# Shaping an antibody interface on an ArsR-family regulator

The surface covered by this antibody Fv runs from a largely nonpolar patch between two helices, across a protruding loop and its neighbouring helix, to strands rich in charged residues. It belongs to an ArsR-family DNA-binding transcriptional regulator from Actinomycetes. Every structure and outcome described here is a computational prediction, with no assay behind it.

Target sequence: MTDFDADSWAARFTLLSDPTRLRLVAEMHAHPGSTVAELAAAVGITENAASQSIRALRDQGWVRSEKAGRMVRYEVVGDAIVHRILHDIIGVGHIAPGHGHDHAHP

Starting design: VH: QVQLQESGPGLVKPSETLSLTCSVSGASVIDYELIWIRQPAGKGLEWIGRFLFFGFIKYNPSLRSRVTMSVDTSKNQFSLKLTSVTAADTAVYYCARIYLGFFEGPSRAYWGQGTLVTVSS VL: DIQMTQSPATLSASVGDRVSITCRASQSIFFSLAWYQQKPGKAPKLLIYKADNLLSGVPSRFSGSGSGSEFTLTISSLQPDDFAIYYCQQLLKVPYTFGQGTKVEIK

Predicted starting complex, target first:
Amino acid sequence: MTDFDADSWAARFTLLSDPTRLRLVAEMHAHPGSTVAELAAAVGITENAASQSIRALRDQGWVRSEKAGRMVRYEVVGDAIVHRILHDIIGVGHIAPGHGHDHAHP
Amino acid sequence: QVQLQESGPGLVKPSETLSLTCSVSGASVIDYELIWIRQPAGKGLEWIGRFLFFGFIKYNPSLRSRVTMSVDTSKNQFSLKLTSVTAADTAVYYCARIYLGFFEGPSRAYWGQGTLVTVSS
Amino acid sequence: DIQMTQSPATLSASVGDRVSITCRASQSIFFSLAWYQQKPGKAPKLLIYKADNLLSGVPSRFSGSGSGSEFTLTISSLQPDDFAIYYCQQLLKVPYTFGQGTKVEIK
């Protein structure tokens, strides 16, 4: 088991304290394999602004990229902990796949 | 495995509110994009709205003033309400739960079988 | 709103034929296009995402191509199970509009 690194996680969460980056993450989750141009258009920001935010999100382990054809495509990382954090800590509602999960949101 | 089923009244009077619930079994409603679409008889498909985590909801602007989507995680359901209905709202309504992947695994989509809602006096 | 126009409206073909359906967007949608198949009385089935990415379980005879404002769905060798109505949908900007549909029917 990898030790919990509070400094690393603090940096990762600080990155998500920005509404534009949250919208980008939501768009990448809804539309995996999006390019910078697609994400910028969907969120309503410039490609430069999107590229800067996406690079930061990738560097902090929220998203991944891969070249597919001539374009770089982006997706939220498949890590189970990342997906839990995006839903259980900063998301809305709870999972109930036979059992309740985090119910801390009244 | 994963199954979705729409439920609600099949007949709604004009000016009243159409209410539909989509029940999900075999998977959680929370991790995925949740969608409502509709299809009038013999016509094409119309996107109504989608719900994503963080409460990121998008609605079709033509319906925005009348439509509300919500999620009840304790019942593993998501719902659609459309107010002030007219005959133009008569359609088959479909719910969907979508997982899209590009690098992180295969995309999957799960649909309800559809429920007809008729708006008639 | 981004308008999606499909052609042809109806396509008559025989088993074994190669068929193609075209979808044109009123403005560039990059790769943000999906293809659906719908049979009578059934829910739509998502076939292709991001113009050319097949969903799990979709037969390999289906393929998508295109980018920008013009896209094509191709069925390389039409099978009896493929006679249906096909819709494209843009997923770039709300509302996520559908094309009007293309019916593929037995010649």
């Amino acid at each position: 088991m990898t030790d919990f690194d509070a400094d690393s996680w603090a940096a990762r969460f600080t990155l998500l304290s920005d509404p534009t980056r949250l919208r980008l993450v939501a768009e990448m989750h809804a539309h995996p394999g999006s390019t910078v141009a697609e994400l910028a258009a969907a969120v309503g920001i410039t490609e430069n602004a999107a590229s800067q935010s996406i690079r930061a999100l990738r560097d902090q382990g929220w998203v991944r990229s891969e070249k597919a054809g001539r374009m770089v495509r982006y997706e939220v990382v498949g890590d189970a902990i990342v997906h839990r954090i995006l839903h259980d800590i900063i998301g809305v509602g709870h999972i109930a796949p036979g059992h309740g999960h985090d119910h801390a949101h009244p | 495995q994963v199954q979705l089923q729409e439920s609600g009244p099949g007949l709604v009077k004009p000016s009243e509110t159409l209410s539909l619930t989509c029940s999900v079994s075999g998977a959680s409603v929370i991790d995925y994009e949740l969608i409502w679409i509709r299809q009038p008889a013999g016509k094409g498909l119309e996107w109504i709205g989608r719900f994503l985590f963080f409460g990121f909801i998008k609605y079709n602007p033509s319906l925005r003033s009348r439509v509300t989507m919500s999620v009840d995680t304790s019942k593993n359901q998501f719902s659609l309400k459309l107010t002030s209905v007219t005959a133009a709202d008569t359609a088959v309504y479909y719910c969907a739960r979508i997982y899209l992947g590009f690098f992180e695994g295969p995309s999957r989509a799960y649909w309800g079988q559809g429920t007809l809602v008729t708006v008639s006096s | 709103d981004i308008q999606m126009t499909q052609s042809p409206a109806t396509l008559s073909a025989s088993v074994g034929d190669r068929v193609s359906i075209t979808c044109r967007a009123s403005q560039s949608i990059f790769f943000s296009l999906a293809w659906y198949q719908q049979k009578p009385g059934k829910a739509p089935k998502l076939l292709i995402y991001k113009a050319d990415n097949l969903l799990s379980g979709v037969p390999s005879r289906f393929s998508g191509s295109g980018s920008g404002s013009e896209f094509t769905l191709t069925i390389s060798s039409l099978q009896p199970d493929d006679f249906a109505i096909y819709y494209c949908q843009q997923l770039l900007k709300v509302p996520y509009t559908f094309g009007q549909g293309t019916k593929v029917e037995i010649k």

The prefixes H: and L: mark the binder's heavy and light chains, and unprefixed residues belong to the target. Numbering is sequential along each chain. Each candidate is built from, and compared with, the best design so far, called the baseline.

## 1. H:L52F and H:E104Y

Aromatic substitutions H:L52F in CDR-H2 and H:E104Y in CDR-H3 give a poorer predicted binder. In the baseline, H:L52 rests on helical residues A26, H29 and A30, while H:E104 forms a salt bridge with R64. The candidate cannot be placed reliably, so crowding at the helix and loss of the charge pair are only possible explanations.

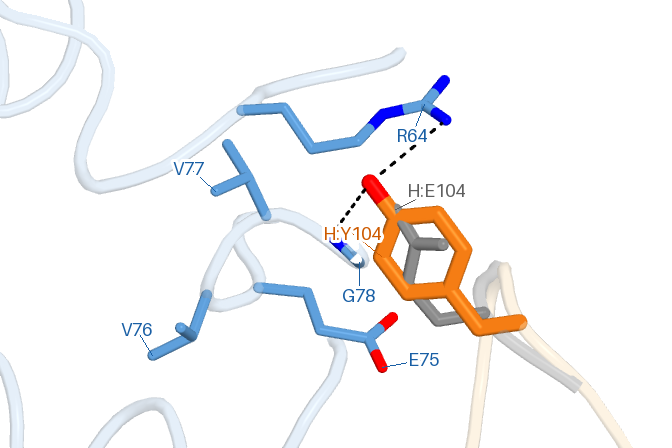
H:E104Y beside R64, E75 and G78, with the old side chain gray, the new one orange and target residues blue. Dashes in these pictures mark polar contacts in a single prediction; only those that persist from model to model count as bonds in the text.

## 2. H:I30V, H:E104K and L:K50S

Together, H:I30V, H:E104K and L:K50S underperform severely in silico. Originally, H:I30 in CDR-H1 touches H87, and L:K50 in CDR-L2 hydrogen-bonds to S34 and pairs with E38. No dependable complex emerges, but serine cannot keep that salt bridge, and H:K104 would face the like charge of R64.

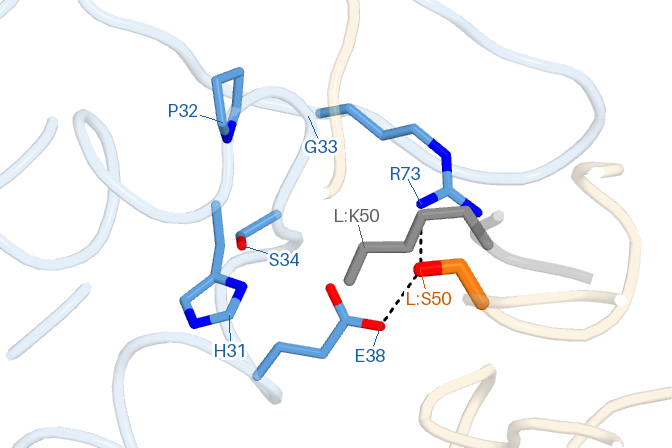
L:K50S with H31, S34 and E38.

## 3. H:F54I and H:F103K

With H:F54I in CDR-H2 and H:F103K in CDR-H3, predicted binding is about unchanged, and the baseline stays. Isoleucine gives up the phenylalanine's contacts with L86 and G91. Lysine trades broad packing across R64, E66, R73 and E75 for a salt bridge to E66. The binder shifts and H:E33 gains a hydrogen bond to H31, so gains may offset losses.

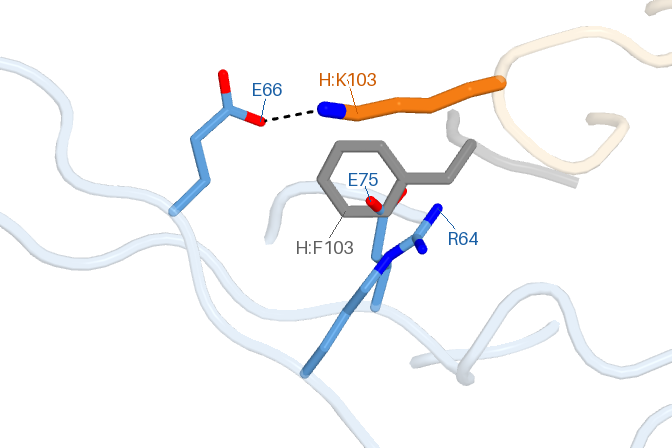
H:F103K near R64, E66 and E75, with the old binder laid onto the new pose.

## 4. H:R50W and L:F31I

The candidate carrying H:R50W in CDR-H2 and L:F31I in CDR-L1 ties with the baseline in silico and is not kept. Tryptophan replaces a salt bridge to E27 with packing against A30 and H31. L:I31 retains the backbone hydrogen bond to E38 but no longer reaches T35, M71 or R73. Two CDR-H3 backbone hydrogen bonds to E75 also disappear, which suggests that their loss can be absorbed.

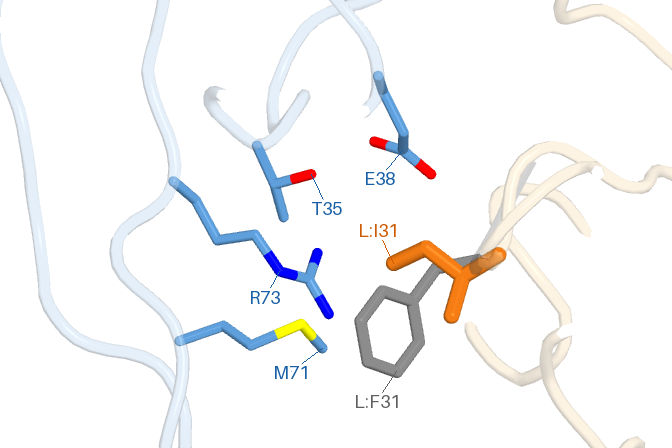
L:F31I with T35, E38, M71 and R73.

## 5. H:L52D and H:E104Y

Combining H:L52D with H:E104Y yields a far poorer predicted binder, with no trustworthy placement. It differs from candidate 1 only at heavy position 52, so aspartate appears less suitable there than phenylalanine. Burying a charge against A26 and A30 would plausibly be costly.

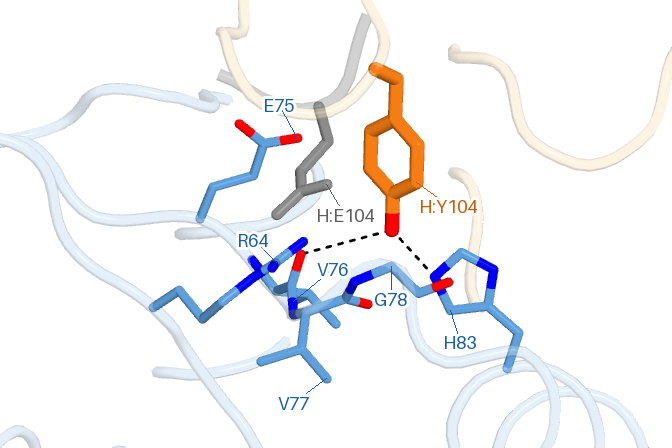
H:E104Y with R64, E75, G78 and H83.

## 6. H:E33D and L:S32R

H:E33D in CDR-H1 and L:S32R in CDR-L1 together underperform in silico. H:E33 only grazes A30, whereas aspartate hydrogen-bonds to H29. Arginine exchanges the serine's hydrogen bonds with E38 for one to S34 and a salt bridge to E27. The binder moves and H:L100 leaves P32, so accommodating the long side chain may cost more than its new contacts return.

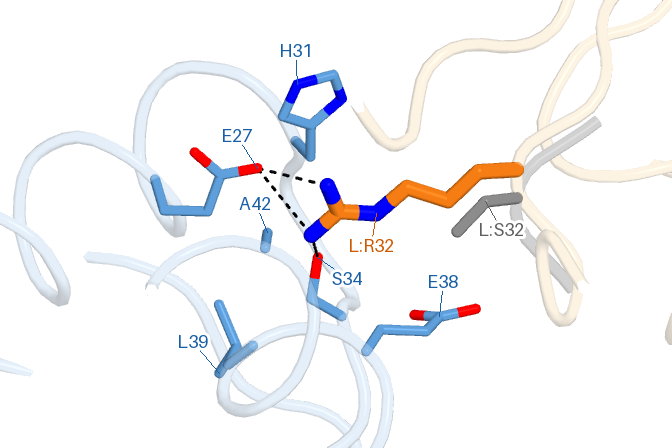
L:S32R among E27, H31, S34 and E38.

## 7. L:L92M and L:Y96A

The CDR-L3 substitutions L:L92M and L:Y96A make a poorer predicted binder. Methionine keeps the leucine's contacts with E38 and A41 and adds A37. Alanine, however, loses the tyrosine's packing against H31, and the pose changes. The missing ring is the likelier cause, although it is not tested alone.

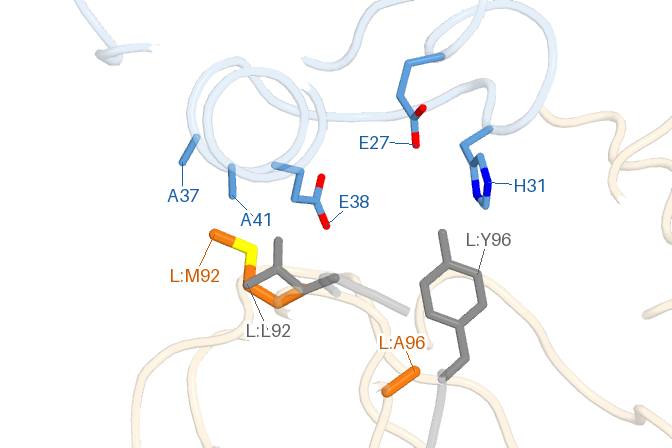
L:L92M and L:Y96A with H31, A37, E38 and A41.

## 8. H:G101Y and L:Y96S

Pairing H:G101Y in CDR-H3 with L:Y96S weakens predicted binding. Despite its bulk, H:Y101 merely brushes P32 and E75, as glycine does. L:S96 loses contact with H31, and in the shifted complex H:E104 withdraws from E75 and G78. Read alongside candidate 7, this suggests that H31 benefits from a large neighbour at light position 96.

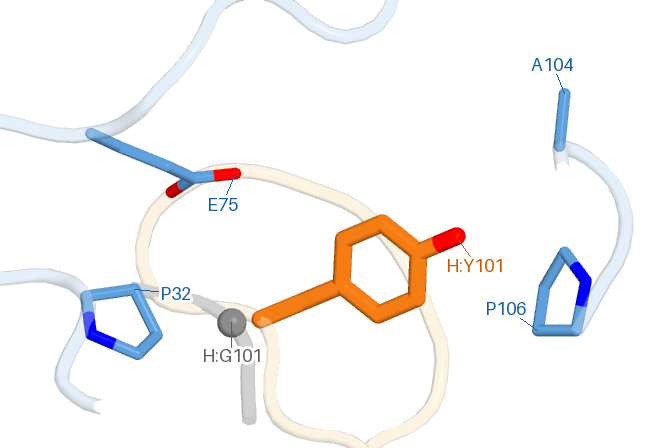
H:G101Y near P32 and E75.

## 9. H:E104L and L:K93R

The candidate with H:E104L and L:K93R underperforms by a wide margin in silico. L:K93, in CDR-L3, scarcely reaches A41, and arginine preserves its charge. Leucine, by contrast, cannot form the salt bridge to R64. Suspicion therefore falls on the heavy-chain change, though the modelled complex is too uncertain to confirm it.

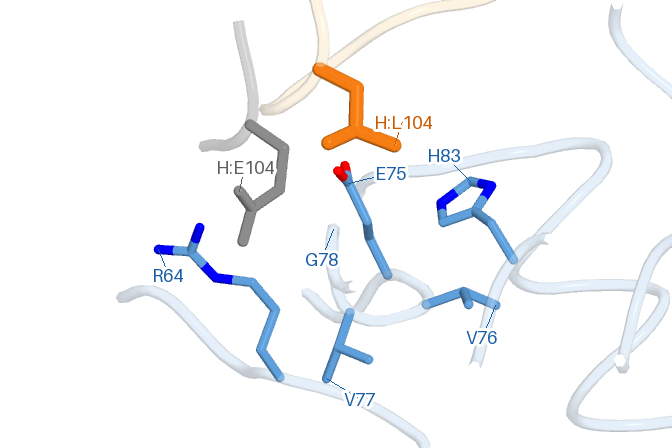
H:E104L with R64, E75 and G78.

## 10. H:K58L and H:L100I

Introducing H:K58L in CDR-H2 and H:L100I in CDR-H3 produces a poorer predicted binder. H:L58 loses the lysine's salt bridge to E27 and finds no replacement, while H:I100 still lies against P32. The binder shifts, and H:F102, H:F103 and H:E104 all lose their backbone hydrogen bonds to E75. Either the lost charge or branching close to the CDR-H3 backbone could be responsible.

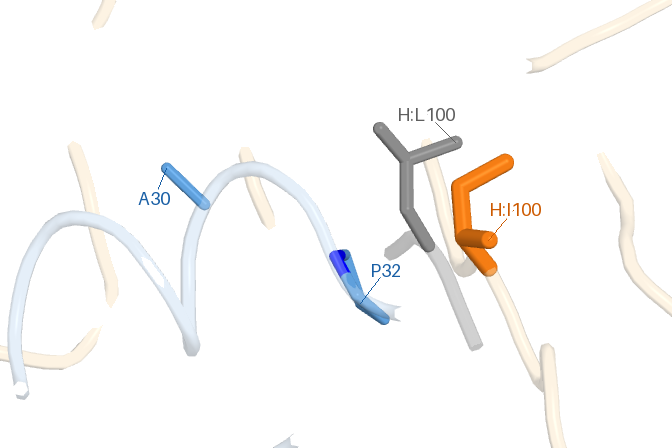
H:L100I beside A30 and P32.

## 11. H:F54Q, H:E104I and L:L91I

With H:F54Q, H:E104I and L:L91I, predicted binding falls sharply. In the baseline these positions meet L86 and G91, R64, and H31, respectively; the new contacts cannot be assigned. Tyrosine, lysine, leucine and isoleucine at heavy position 104 have all accompanied an uncertain complex. This implicates loss of the glutamate, although other substitutions are always present.

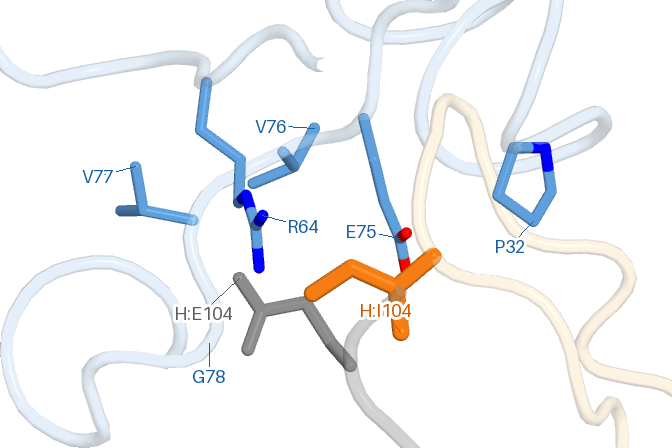
H:E104I near R64, E75 and G78, with the variant laid onto the earlier design's pose.

## 12. H:D31S and H:L52R

H:D31S in CDR-H1, combined with H:L52R, underperforms heavily in silico. The original aspartate hydrogen-bonds to H87, and the leucine sits against the helix bearing A26 and A30. No reliable geometry is available for the candidate. Still, aromatic, acidic and basic replacements of H:L52 all appear in poorer designs, consistent with a site suited to a moderate aliphatic side chain.

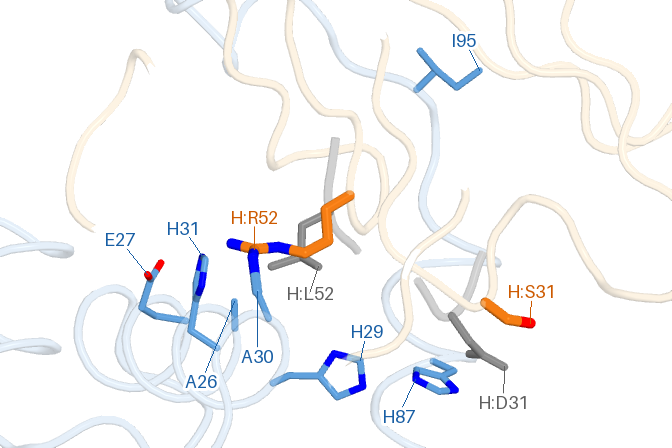
H:L52R and H:D31S with A26, H29, A30 and H87.

## 13. H:E33H and H:F54L

The pair H:E33H and H:F54L outperforms the baseline in silico and replaces it. Where glutamate hardly meets A30, histidine packs against it and hydrogen-bonds to its backbone. H:L54 keeps L86 and exchanges G91 for H29. The pose shifts, with some apparent costs: H:F102 loses its backbone bond to E75, and H:E104 approaches that residue's like charge. The new hold on A30 may outweigh these, but neither substitution is isolated.

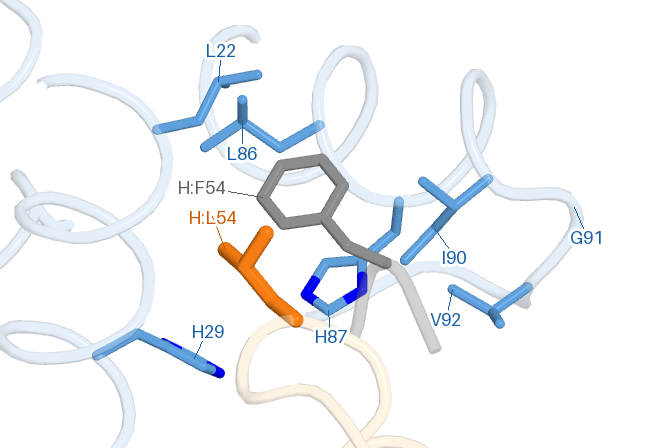
H:F54L among H29, L86, H87, I90 and G91.

## 14. H:L54M and L:F30Y

Adding H:L54M and the CDR-L1 substitution L:F30Y leaves predicted binding level, so the baseline stands. Methionine touches G91 instead of H29 and L86, while neighbouring H:F53 picks up H29 and G91, perhaps compensating. L:Y30 covers A37 and E38 just as phenylalanine does.

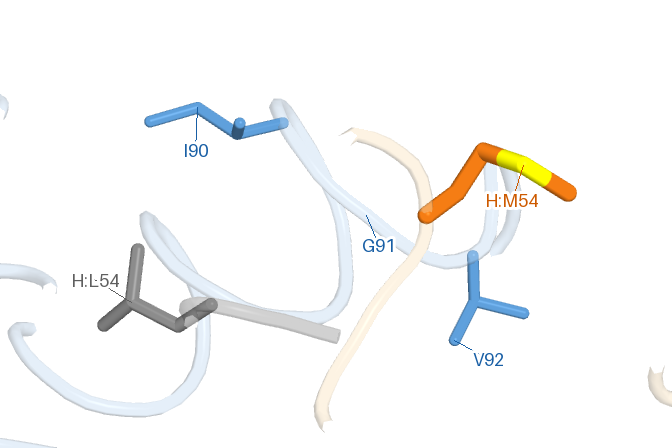
H:L54M near I90, G91 and V92, with the old binder laid onto the new pose.

## 15. H:F53I, L:F30Y and L:K93I

H:F53I, L:F30Y and L:K93I give a better predicted binder, and all three are carried forward. In CDR-H2, H:I53 keeps the phenylalanine's contact with H87 but loses V92, while H:F56 gains I90. L:Y30 has unchanged partners, and L:I93 touches A41 less than lysine does. A smaller residue may let CDR-H2 settle, but the contacts do not clearly explain the gain.

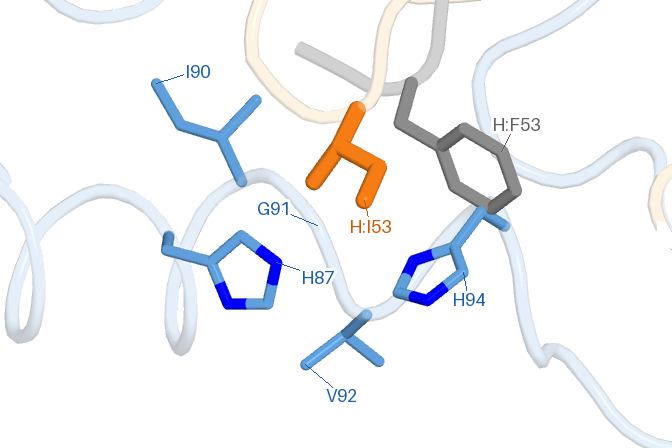
H:F53I with H87, I90, G91 and V92.

## 16. H:L54F and L:L91I

The candidate bearing H:L54F and L:L91I outperforms in silico and becomes the baseline. The restored phenylalanine keeps the leucine's contacts with H29, L86, H87 and I90 and extends to V25 and A26, spanning both helices. H:D31 also regains its hydrogen bond to H87. In CDR-L3, position 91 only skims H31 with either side chain. Fuller packing by the ring is thus the likelier explanation, and it may depend on the altered surroundings, since the reverse substitution accompanies a gain in candidate 13.

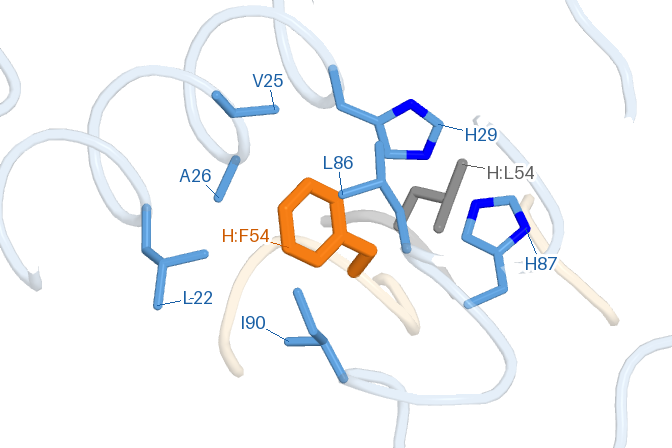
H:L54F among V25, A26, H29, L86, H87 and I90.

## 17. H:A27G and H:F102S

H:A27G in CDR-H1 and H:F102S in CDR-H3 make a poorer predicted binder and are not retained. Heavy position 27 has no persistent target contact in either form. H:F102 spans P32, G33, A68 and R73, whereas serine reaches only P32. As the binder shifts, L:F31 also loses T35 and R73, suggesting that the H:F102 ring braces the interface between loop and strands.

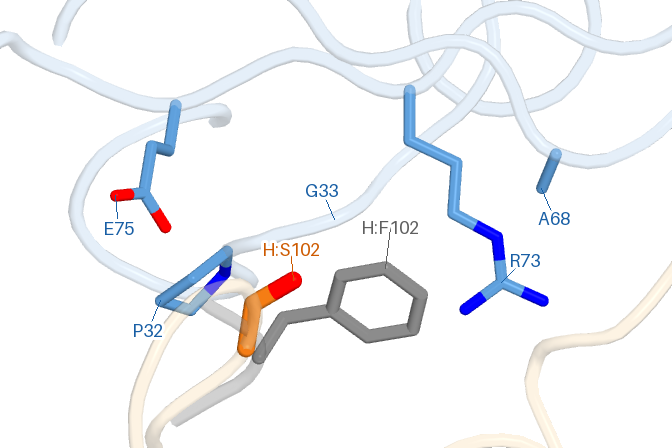
H:F102S with P32, G33, A68 and R73.

## The resulting design and the target's preferences

Candidate 16 is the best design overall, a far better predicted binder than the start, with a confidently modelled interface. It carries H:E33H, H:F53I, L:F30Y, L:L91I and L:K93I, while heavy position 54 has returned to phenylalanine.

Final design: VH: QVQLQESGPGLVKPSETLSLTCSVSGASVIDYHLIWIRQPAGKGLEWIGRFLIFGFIKYNPSLRSRVTMSVDTSKNQFSLKLTSVTAADTAVYYCARIYLGFFEGPSRAYWGQGTLVTVSS VL: DIQMTQSPATLSASVGDRVSITCRASQSIYFSLAWYQQKPGKAPKLLIYKADNLLSGVPSRFSGSGSGSEFTLTISSLQPDDFAIYYCQQILIVPYTFGQGTKVEIK

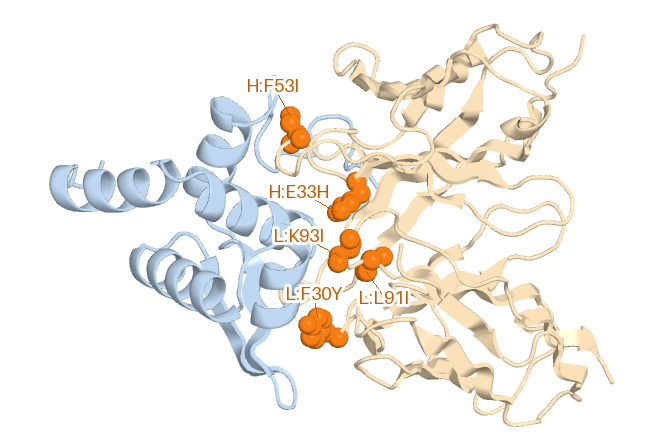
The whole final complex, with the target pale blue, the binder pale orange and side chains that differ from the start as orange spheres.

Because the substitutions come in groups, preferences at single positions are inferences. On the helical patch, the predictions favor hydrophobic CDR-H2 residues of fitting size: H:L52 against H29 and A30, H:I53 against H87, and the H:F54 ring between the helices. Hydrogen bonds border this patch, from H:H33 to the A30 backbone and from H:D31 to H29 and H87.

Across the loop and strands, they favor an aromatic residue at H:F102 and an acidic partner for R64 at H:E104. In the light chain, small polar L:S32 and basic L:K50 hold E38, and L:Y96 appears worth retaining, although it is not a main contact in the final complex. H:R50, H:F103 and L:F31 seem more tolerant of change.

The predictions argue against replacing H:E104, placing charge or extra bulk at H:L52, and shrinking H:F102 or L:Y96. They also show that a new salt bridge or a larger side chain does not by itself ensure stronger predicted binding.